Mutating a nanobody against the transcriptional activator HxlR

Our target was HxlR, a helix-turn-helix transcriptional activator from Bacteroidales. The site was a surface formed mainly by helices, with a short polar loop alongside.

Here is the target's sequence: MNSLQLQENLKKYTRIEDCPIRNVLSRFSSKWAMLILCVLSENEATRFNTIGKAIPDISPKVLTETLKNLETDGLVRRKLYAEIPPRVEYSLTELGQSLIPILNNLISWAMDNSAYISKRKKKKSDIH

And here is the nanobody we started from: EVQLVESGGGLVQPGGSLRLSCAASGRTDRVFKFGWFRQAPGKGRELVASISVIFNTEYYPDSVEGRFTISRDNAKRMVYLQMNSLRAEDTAVYYCAARRLLRRWNEYDYWGQGTQVTVSS

Here is the predicted structure of the unmutated complex.
Amino acid sequence: MNSLQLQENLKKYTRIEDCPIRNVLSRFSSKWAMLILCVLSENEATRFNTIGKAIPDISPKVLTETLKNLETDGLVRRKLYAEIPPRVEYSLTELGQSLIPILNNLISWAMDNSAYISKRKKKKSDIH
Amino acid sequence: EVQLVESGGGLVQPGGSLRLSCAASGRTDRVFKFGWFRQAPGKGRELVASISVIFNTEYYPDSVEGRFTISRDNAKRMVYLQMNSLRAEDTAVYYCAARRLLRRWNEYDYWGQGTQVTVSS
């Protein structure tokens, strides 16, 4: 492998789509993912309809998709109880629990800065 | 930095009602969940109601569901526990508790000193 090929291969491995920061952040940076993680942190286990009640502006389709993504990423556990009718519960994994202190810091920052952020949103809305 | 003071306990006959109050003061803007716990002599502390400040959702264990109701008045910084159809086994010291989001679901950061509820003929 000559020096030019090595440089081109290294550039390929440093592509934006391979960026761990972008890939990790995209999984839980959405409004819905963060809200669902917060809801699930409040109880040991939570049913689908209870999550929907806690976030009344989320559609069932978006809730289902977001829970599936969080489960795939290892942040949320889904458990089916073979009852009549069947009961499904969601909970945080240990990895999901480890994210909660980080979310709390972000929430605290948002609360500390909410007046400033709200004032700037009003200026942007007034332009529209 | 959050202070909780319970009131409204007392003696009541079986089948009666009581309303407990919890006055919250200090930095309550950081409290995301309130709970009511009870502890009978020689027993462990038991959650009997909780309310999420963020999601405005309520929780009750089976032992009190349908009889107890938690509510809050944010303007007055008050949390209430309405207890109806009281039974002898409801006799306990009742504690108001509060927590921030950072905790596991059963962990609370702030506790009141408690108020006695006695259900007896």
């Amino acid at each position: 492998m000559n020096s030019l090929q090595l440089q081109e291969n290294l550039k390929k491995y440093t592509r934006i789509e391979d960026c761990p920061i972008r890939n990790v952040l995209s999984r839980f940076s959405s409004k819905w993912a963060m809200l669902i993680l917060c809801v699930l942190s409040e109880n040991e286990a939570t049913r689908f309809n209870t999550i929907g009640k806690a976030i009344p502006d989320i559609s069932p389709k978006v809730l289902t998709e977001t829970l599936k993504n969080l489960e795939t990423d290892g942040l949320v556990r889904r458990k089916l109880y073979a009852e009549i009718p069947p009961r499904v519960e969601y909970s945080l994994t240990e990895l999901g629990q480890s994210l909660i202190p980080i979310l709390n810091n972000l929430i605290s920052w948002a609360m500390d800065n909410s007046a400033y952020i709200s004032k700037r949103k009003k200026k942007k809305s007034d332009i529209h | 930095e959050v202070q909780l003071v319970e009131s409204g306990g007392g003696l009541v006959q079986p089948g009666g009602s009581l309303r407990l109050s919890c006055a919250a003061s200090g930095r309550t803007d950081r409290v995301f969940k309130f709970g009511w716990f009870r502890q009978a002599p020689g027993k462990g502390r038991e959650l009997v109601a909780s309310i999420s400040v963020i999601f405005n959702t309520e929780y009750y264990p089976d032992s009190v569901e349908g009889r107890f109701t938690i509510s809050r008045d944010n303007a007055k910084r008050m949390v209430y526990l309405q207890m109806n159809s009281l039974r002898a086994e409801d006799t306990a010291v009742y504690y108001c508790a509060a927590r921030r989001l950072l905790r596991r679901w059963n962990e609370y950061d702030y506790w009141g000193q408690g108020t006695q509820v006695t259900v007896s003929s």

All structures and effects on binding were computed with a model, and none was measured. Residues are numbered sequentially along each chain, without an antibody numbering scheme.

At the start, the binder's CDR1 laid Phe32 on the target's Ile107 and Met111. From CDR2, Phe55 covered the target's Cys38, Val39, Glu42 and Ala54. From CDR3, Leu102 met the target's Ile100 and Asn104, while Trp105 rested on its loop at Asn43 and Glu44. Each trial was made from, and compared with, the best design so far, which I'll call the baseline.

Trial 1. We began with R30S+L101A. Arg30, in CDR1, lay against the target's Met111 and formed a salt bridge with Asp112, while Leu101, in CDR3, only brushed the target. In the presence of both mutations, predicted binding appeared unaffected, and the baseline stayed. Ser30 lost the salt bridge and merely grazed Met111, and Ala101 grazed the target's Asn104. Either that bridge was worth little, or the two changes offset each other.

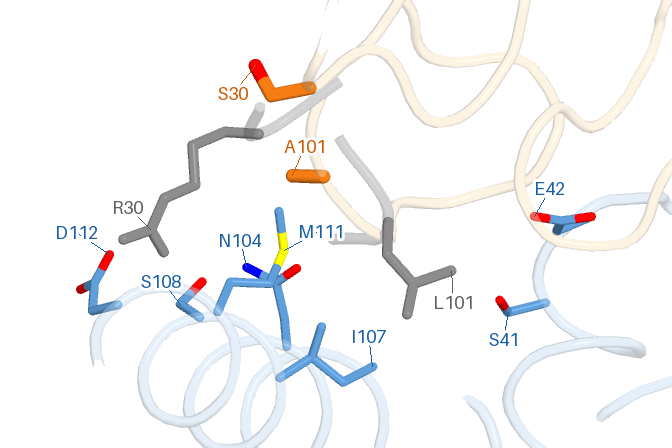
R30S+L101A near target Asn104, Met111 and Asp112, with old side chains in gray, new ones in orange and target residues in blue. In every panel, a dashed line is a polar contact in that particular model; the discussion ignores those that don't recur across predictions.

Trial 2. Next came T57L+R104L. Thr57, in CDR2, touched the target's Ala54, and Arg104, in CDR3, formed a salt bridge with its Glu94. The model suggested that the pair left affinity higher than before, and this became the baseline. Leu57 reached the target's Thr50 as well as Ala54, and Leu104 settled on its Gln97. Elsewhere, the target's Glu42 traded a hydrogen bond with binder Ser52 for salt bridges with Lys33 and Arg99, and binder Trp105 gained a backbone hydrogen bond to target Ser41. Added nonpolar packing may have helped, though we can't credit either leucine alone.

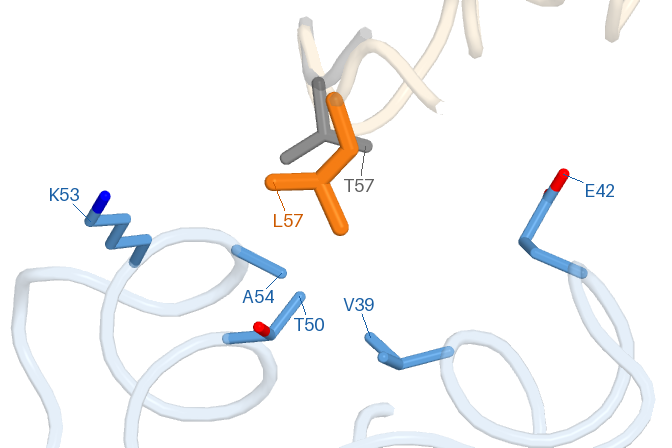
T57L beside target Thr50, Lys53 and Ala54.

Trial 3. L101G removed a CDR3 side chain that by now leaned on the target's Asn104. In this variant, the binder's predicted hold was stronger, so the glycine was carried forward. Gly101 hardly reached Asn104, and no new contact explained the gain. Glycine allows backbone angles that other residues resist, so perhaps the loop sat more comfortably.

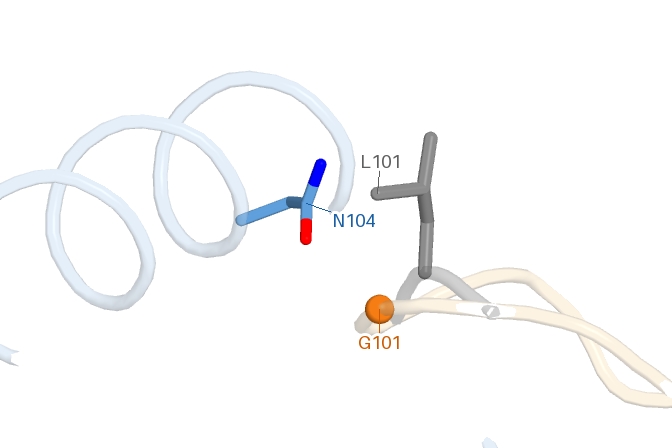
L101G next to target Asn104.

Trial 4. I54G+L102N changed two loops. The binder's Ile54, in CDR2, just skimmed the target's Glu42. Leu102 nestled among the target's Cys38, Ile100, Leu103 and Asn104, with a hydrogen bond from its backbone to Asn104. With these mutations, predicted binding appeared greatly diminished, and both were dropped. The model could no longer place the binder reliably, so we had no new contacts to read. A polar amide in a largely hydrophobic pocket was one possible cause, and a looser CDR2 another.

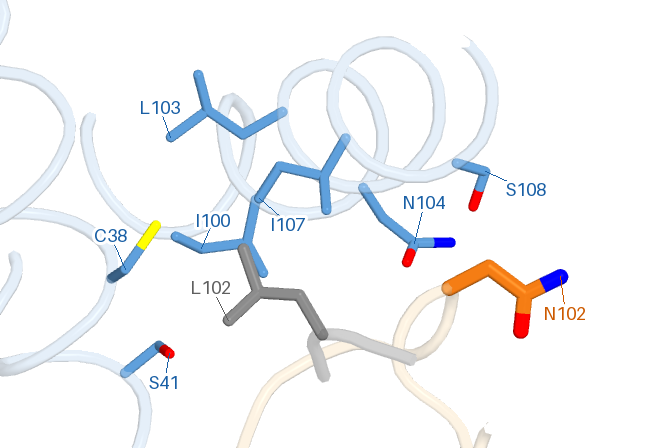
L102N, with the variant laid onto the earlier design's pose, among target Cys38, Ile100, Leu103 and Asn104.

Trial 5. L102N then came by itself, replacing that same pocket leucine. The model suggested that this left affinity far lower than before, and the baseline stood. Asn102 made only glancing contact with the target's Asn104 and Asn105, and both the packing and the backbone hydrogen bond were gone, although binder Ser52 now pressed on target Glu42. So this mutation alone sufficed for a large loss. Asparagine is close to leucine in size, which points to polarity as the likely problem: an amide gives up water reluctantly when its new neighbors are nonpolar.

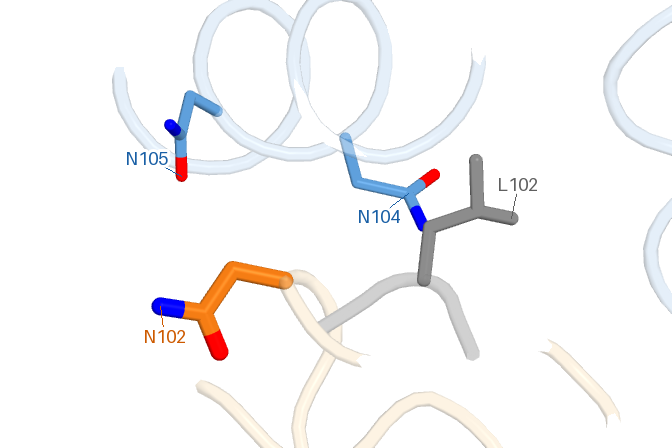
L102N, with the old binder laid onto the new pose, near target Asn104 and Asn105.

Trial 6. One position along, R103N replaced an arginine in faint contact with the target's Ser41 and Ile100. In this variant, the computed hold was essentially unchanged, and the mutation was not kept. Asn103 made a backbone hydrogen bond to Ser41, an interaction that needs no particular side chain. The arginine had probably been contributing little.

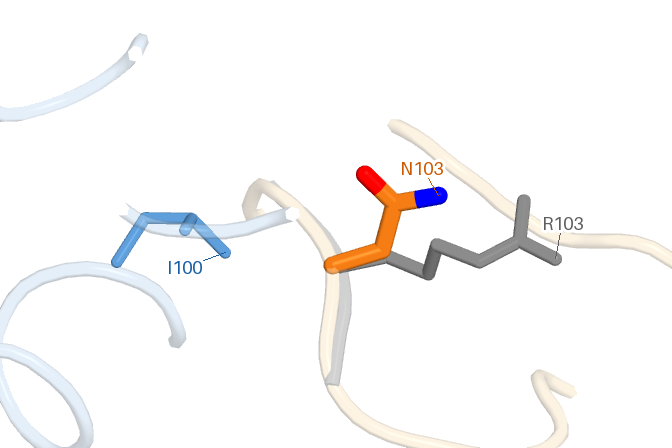
R103N beside target Ile100.

Trial 7. S52G+F55Y took us back to CDR2. Ser52 lay at the edge of the target's Glu42, and Phe55 covered Cys38, Val39, Glu42 and Ala54. In the presence of this pair, modelled binding appeared sharply diminished, so we kept the baseline. Tyr55 touched the same residues and Gly52 still grazed Glu42, but the binder's Lys33 and Arg99 lost their salt bridges to that glutamate. The added hydroxyl may have been awkward on a mostly nonpolar patch, although this trial couldn't separate it from the glycine.

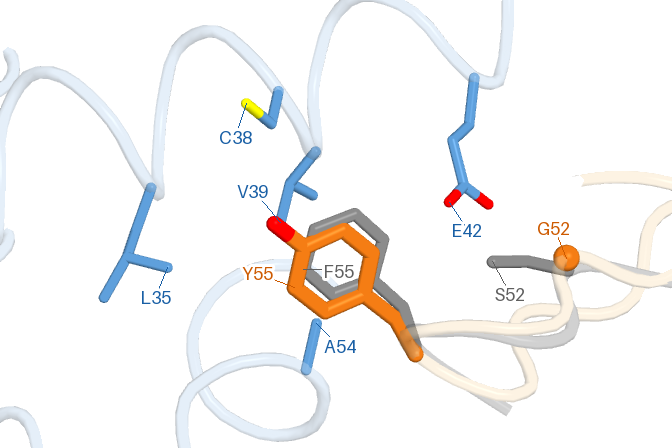
S52G+F55Y with target Leu35, Cys38, Val39, Glu42 and Ala54.

Trial 8. F55M exchanged the ring on that same patch for a flexible, still hydrophobic chain. The model put affinity lower than before, and phenylalanine stayed. Met55 held on to the target's Cys38 and Val39 but gave up Glu42 and Ala54, while binder Ser52 moved against Glu42. Hydrophobicity alone seemed insufficient here, and a broad, flat ring probably spanned the patch better.

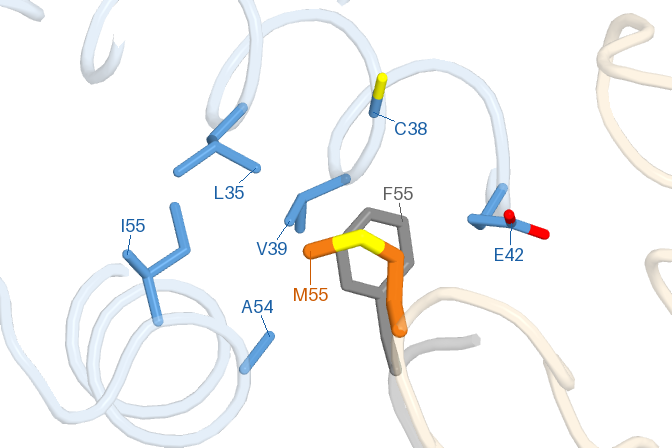
F55M facing target Cys38, Val39, Glu42 and Ala54.

Trial 9. R99E reversed the charge of a CDR3 residue that formed a salt bridge with the target's Glu42. In this variant, the binder's predicted hold was about the same, and the baseline remained. Glu99 found no lasting partner on the target, and binder Lys33 lost its own bridge to Glu42. Those bridges apparently offered little net benefit, as often happens when water competes for the charges.

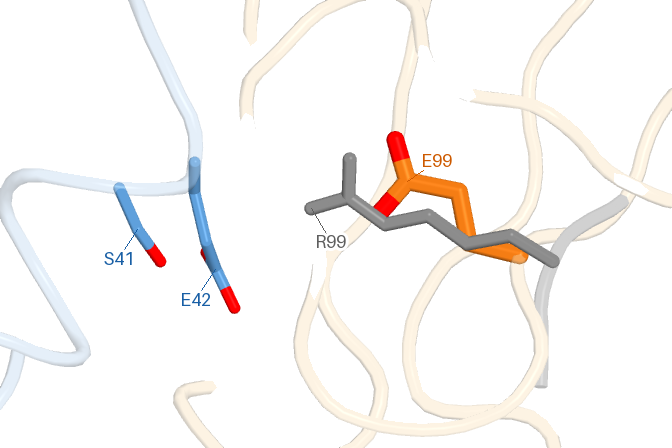
R99E near target Ser41 and Glu42.

Trial 10. F32L+G101K altered Phe32, which lay across the target's Ile107 and Met111, and Gly101, which scarcely met its Asn104. With the two together, predicted binding appeared diminished, and neither was kept. Leu32 retained Met111 but lost Ile107, and Lys101 lay against Asn104. The binder's Leu57 and Leu104 also picked up target Lys53 and Ser41, respectively, so added contacts did not guarantee a gain. Losing the ring, restoring a side chain at position 101, or both could have been responsible.

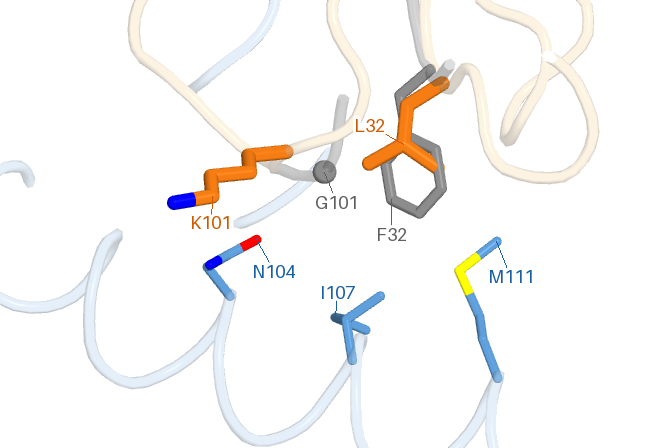
F32L+G101K with target Asn104, Ile107 and Met111.

Trial 11. R99A cut the arginine that bridged to the target's Glu42 down to a methyl group. The model suggested that this left affinity higher than before, and it became the baseline. Ala99 had no persistent target contact, and binder Lys33 again lost its salt bridge. Glutamate had lost the same interactions without improving, so the contacts don't explain the difference. Possibly a small, neutral residue avoided both the bulk of arginine and the repulsion between two glutamates.

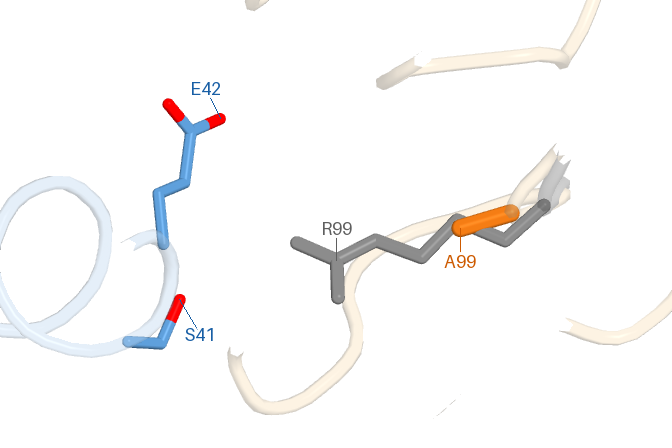
R99A near target Ser41 and Glu42.

Trial 12. F55S+L102F took the ring off the target's Cys38, Val39, Glu42 and Ala54, and put a ring in place of the leucine among Cys38, Ile100, Leu103 and Asn104. In this variant, the modelled hold was far weaker, and it was set aside. Ser55 hydrogen-bonded to Glu42 and touched Ala54, but no longer covered Cys38 or Val39. Phe102 kept Cys38 and its backbone hydrogen bond, yet left Ile100 and Leu103 for target Ile107, which binder Phe32 then lost. Serine may have been too small and polar, and phenylalanine too bulky, but their shares are unknown.

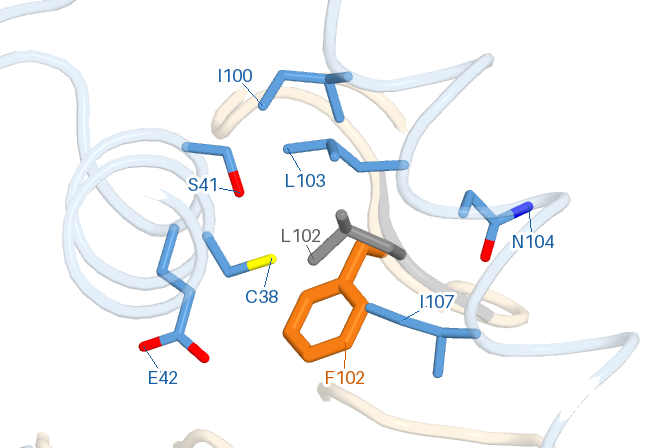
L102F among target Cys38, Ile100, Leu103, Asn104 and Ile107.

Trial 13. K33N shortened a CDR1 lysine that hydrogen-bonded to the backbone of the target's Glu42. In its presence, computed binding appeared unaffected, and lysine stayed in the baseline. Asn33 also made a hydrogen bond to Glu42, suggesting that a neutral polar group served about as well as a positive charge.

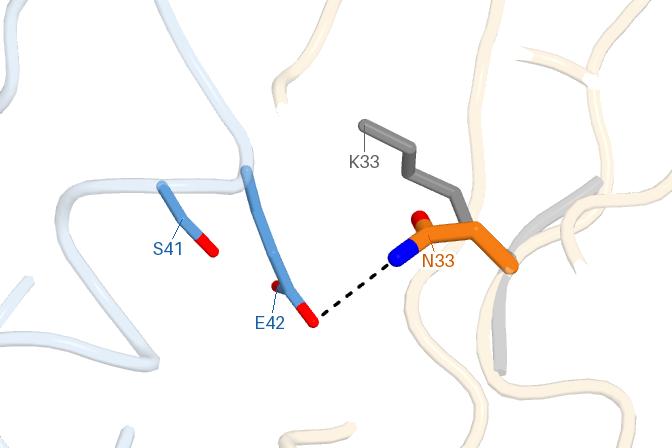
K33N beside target Ser41 and Glu42.

Trial 14. F55L+W105Y reduced two aromatic residues in size. Phe55 occupied its usual patch, while Trp105 lay over the target's Glu42, Asn43, Glu44 and Gln97 and bonded backbone to backbone with Ser41. The model left affinity much lower than before, and both mutations were discarded. Leu55 lost the target's Ala54, Tyr105 lost Gln97 while keeping the rest, and binder Lys33 lost its hydrogen bond to Glu42. The shorter reach of either side chain could have contributed.

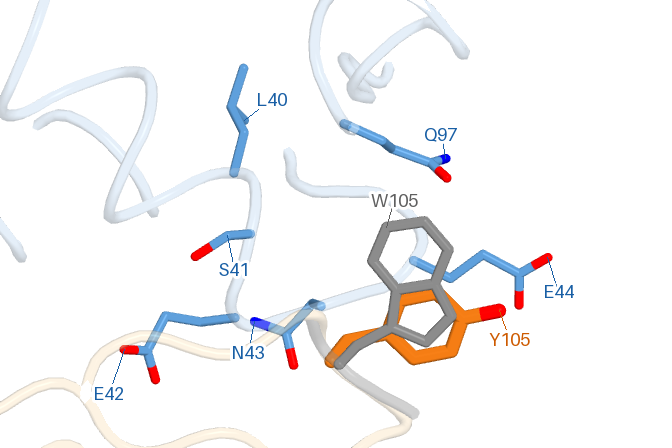
W105Y against target Ser41, Glu42, Asn43, Glu44 and Gln97.

Trial 15. S52G+R103P changed two residues that made hydrogen bonds in this baseline, Ser52 to the target's Glu42 and Arg103, through its backbone, to Ser41. In this variant, the predicted hold was weaker, and the baseline stood. Both bonds disappeared. The binder's Phe55 and Trp105 slipped off Glu42, although Phe55 gained target Leu35 and Leu102 gained target Ile107. Proline has no backbone NH to donate and constrains a loop, which made it a plausible cause, though it wasn't tested alone.

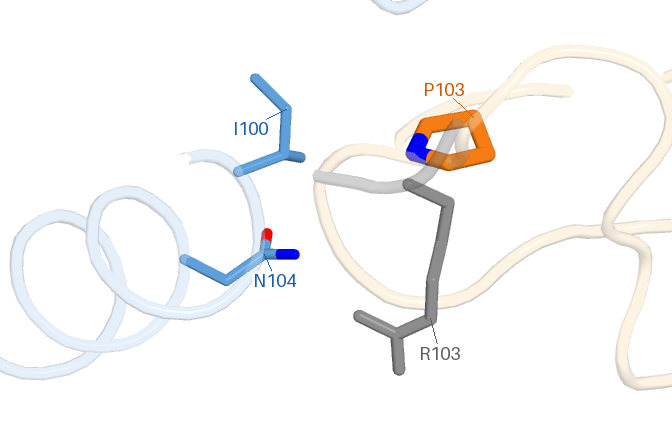
R103P near target Ile100 and Asn104.

Trial 16. S52G+Y59N removed the same serine from beside the target's Glu42, along with a CDR2 tyrosine that rested on its Asn43. With this pair, predicted binding appeared unaffected, and neither was adopted. Asn59 still met Asn43, while Gly52 only brushed Glu42. Binder Lys33 lost its bond to that glutamate, and Phe55 again exchanged Glu42 for Leu35. Unless Asn59 compensated, glycine was tolerated at position 52, which shifts suspicion toward F55Y and R103P in the earlier pairs.

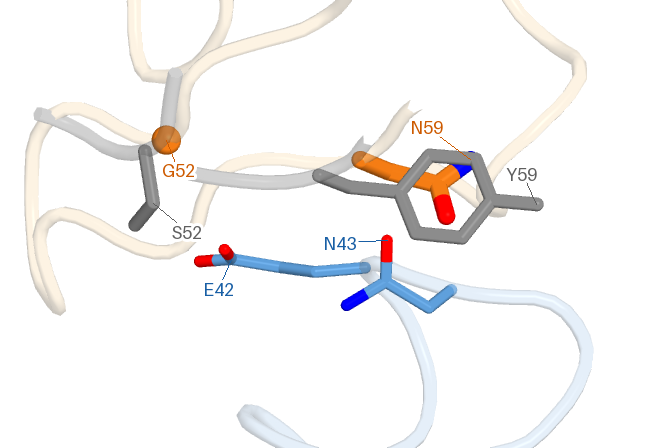
S52G+Y59N beside target Glu42 and Asn43.

The best design, then, came from trial 11 and carried T57L+R99A+L101G+R104L. It was predicted to bind far better than the starting nanobody, with a confidently modelled interface.

Here is its sequence: EVQLVESGGGLVQPGGSLRLSCAASGRTDRVFKFGWFRQAPGKGRELVASISVIFNLEYYPDSVEGRFTISRDNAKRMVYLQMNSLRAEDTAVYYCAAARGLRLWNEYDYWGQGTQVTVSS

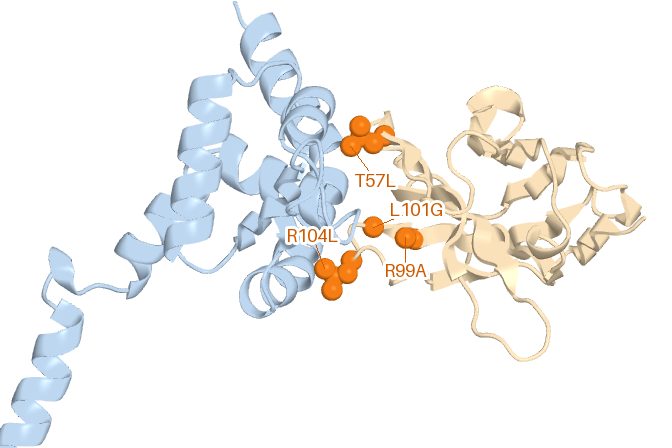
The whole final complex, with the target in pale blue, the binder in pale orange and side chains that differ from the start as orange spheres.

So what does this target want from a binder? The predictions favor two well-fitted hydrophobic anchors: leucine at position 102, among the target's Cys38, Ile100 and Leu103, and phenylalanine at 55, spanning its Cys38, Val39 and Ala54. On the less direct evidence of paired mutations, they also favor keeping Phe32 on the target's Ile107 and Met111, keeping Trp105 over its polar loop, and placing leucines at 57 and 104. Small residues did best at binder positions 99 and 101, in a CDR3 whose backbone bonded to the target's Ser41 and Asn104.

The predictions argue against asparagine at 102 and methionine at 55, and more tentatively against other replacements for Phe55, a ring at 102 or proline at 103. Salt bridges to the target's Glu42 appeared dispensable, so the model favors snug nonpolar packing and backbone hydrogen bonds over matching that charge.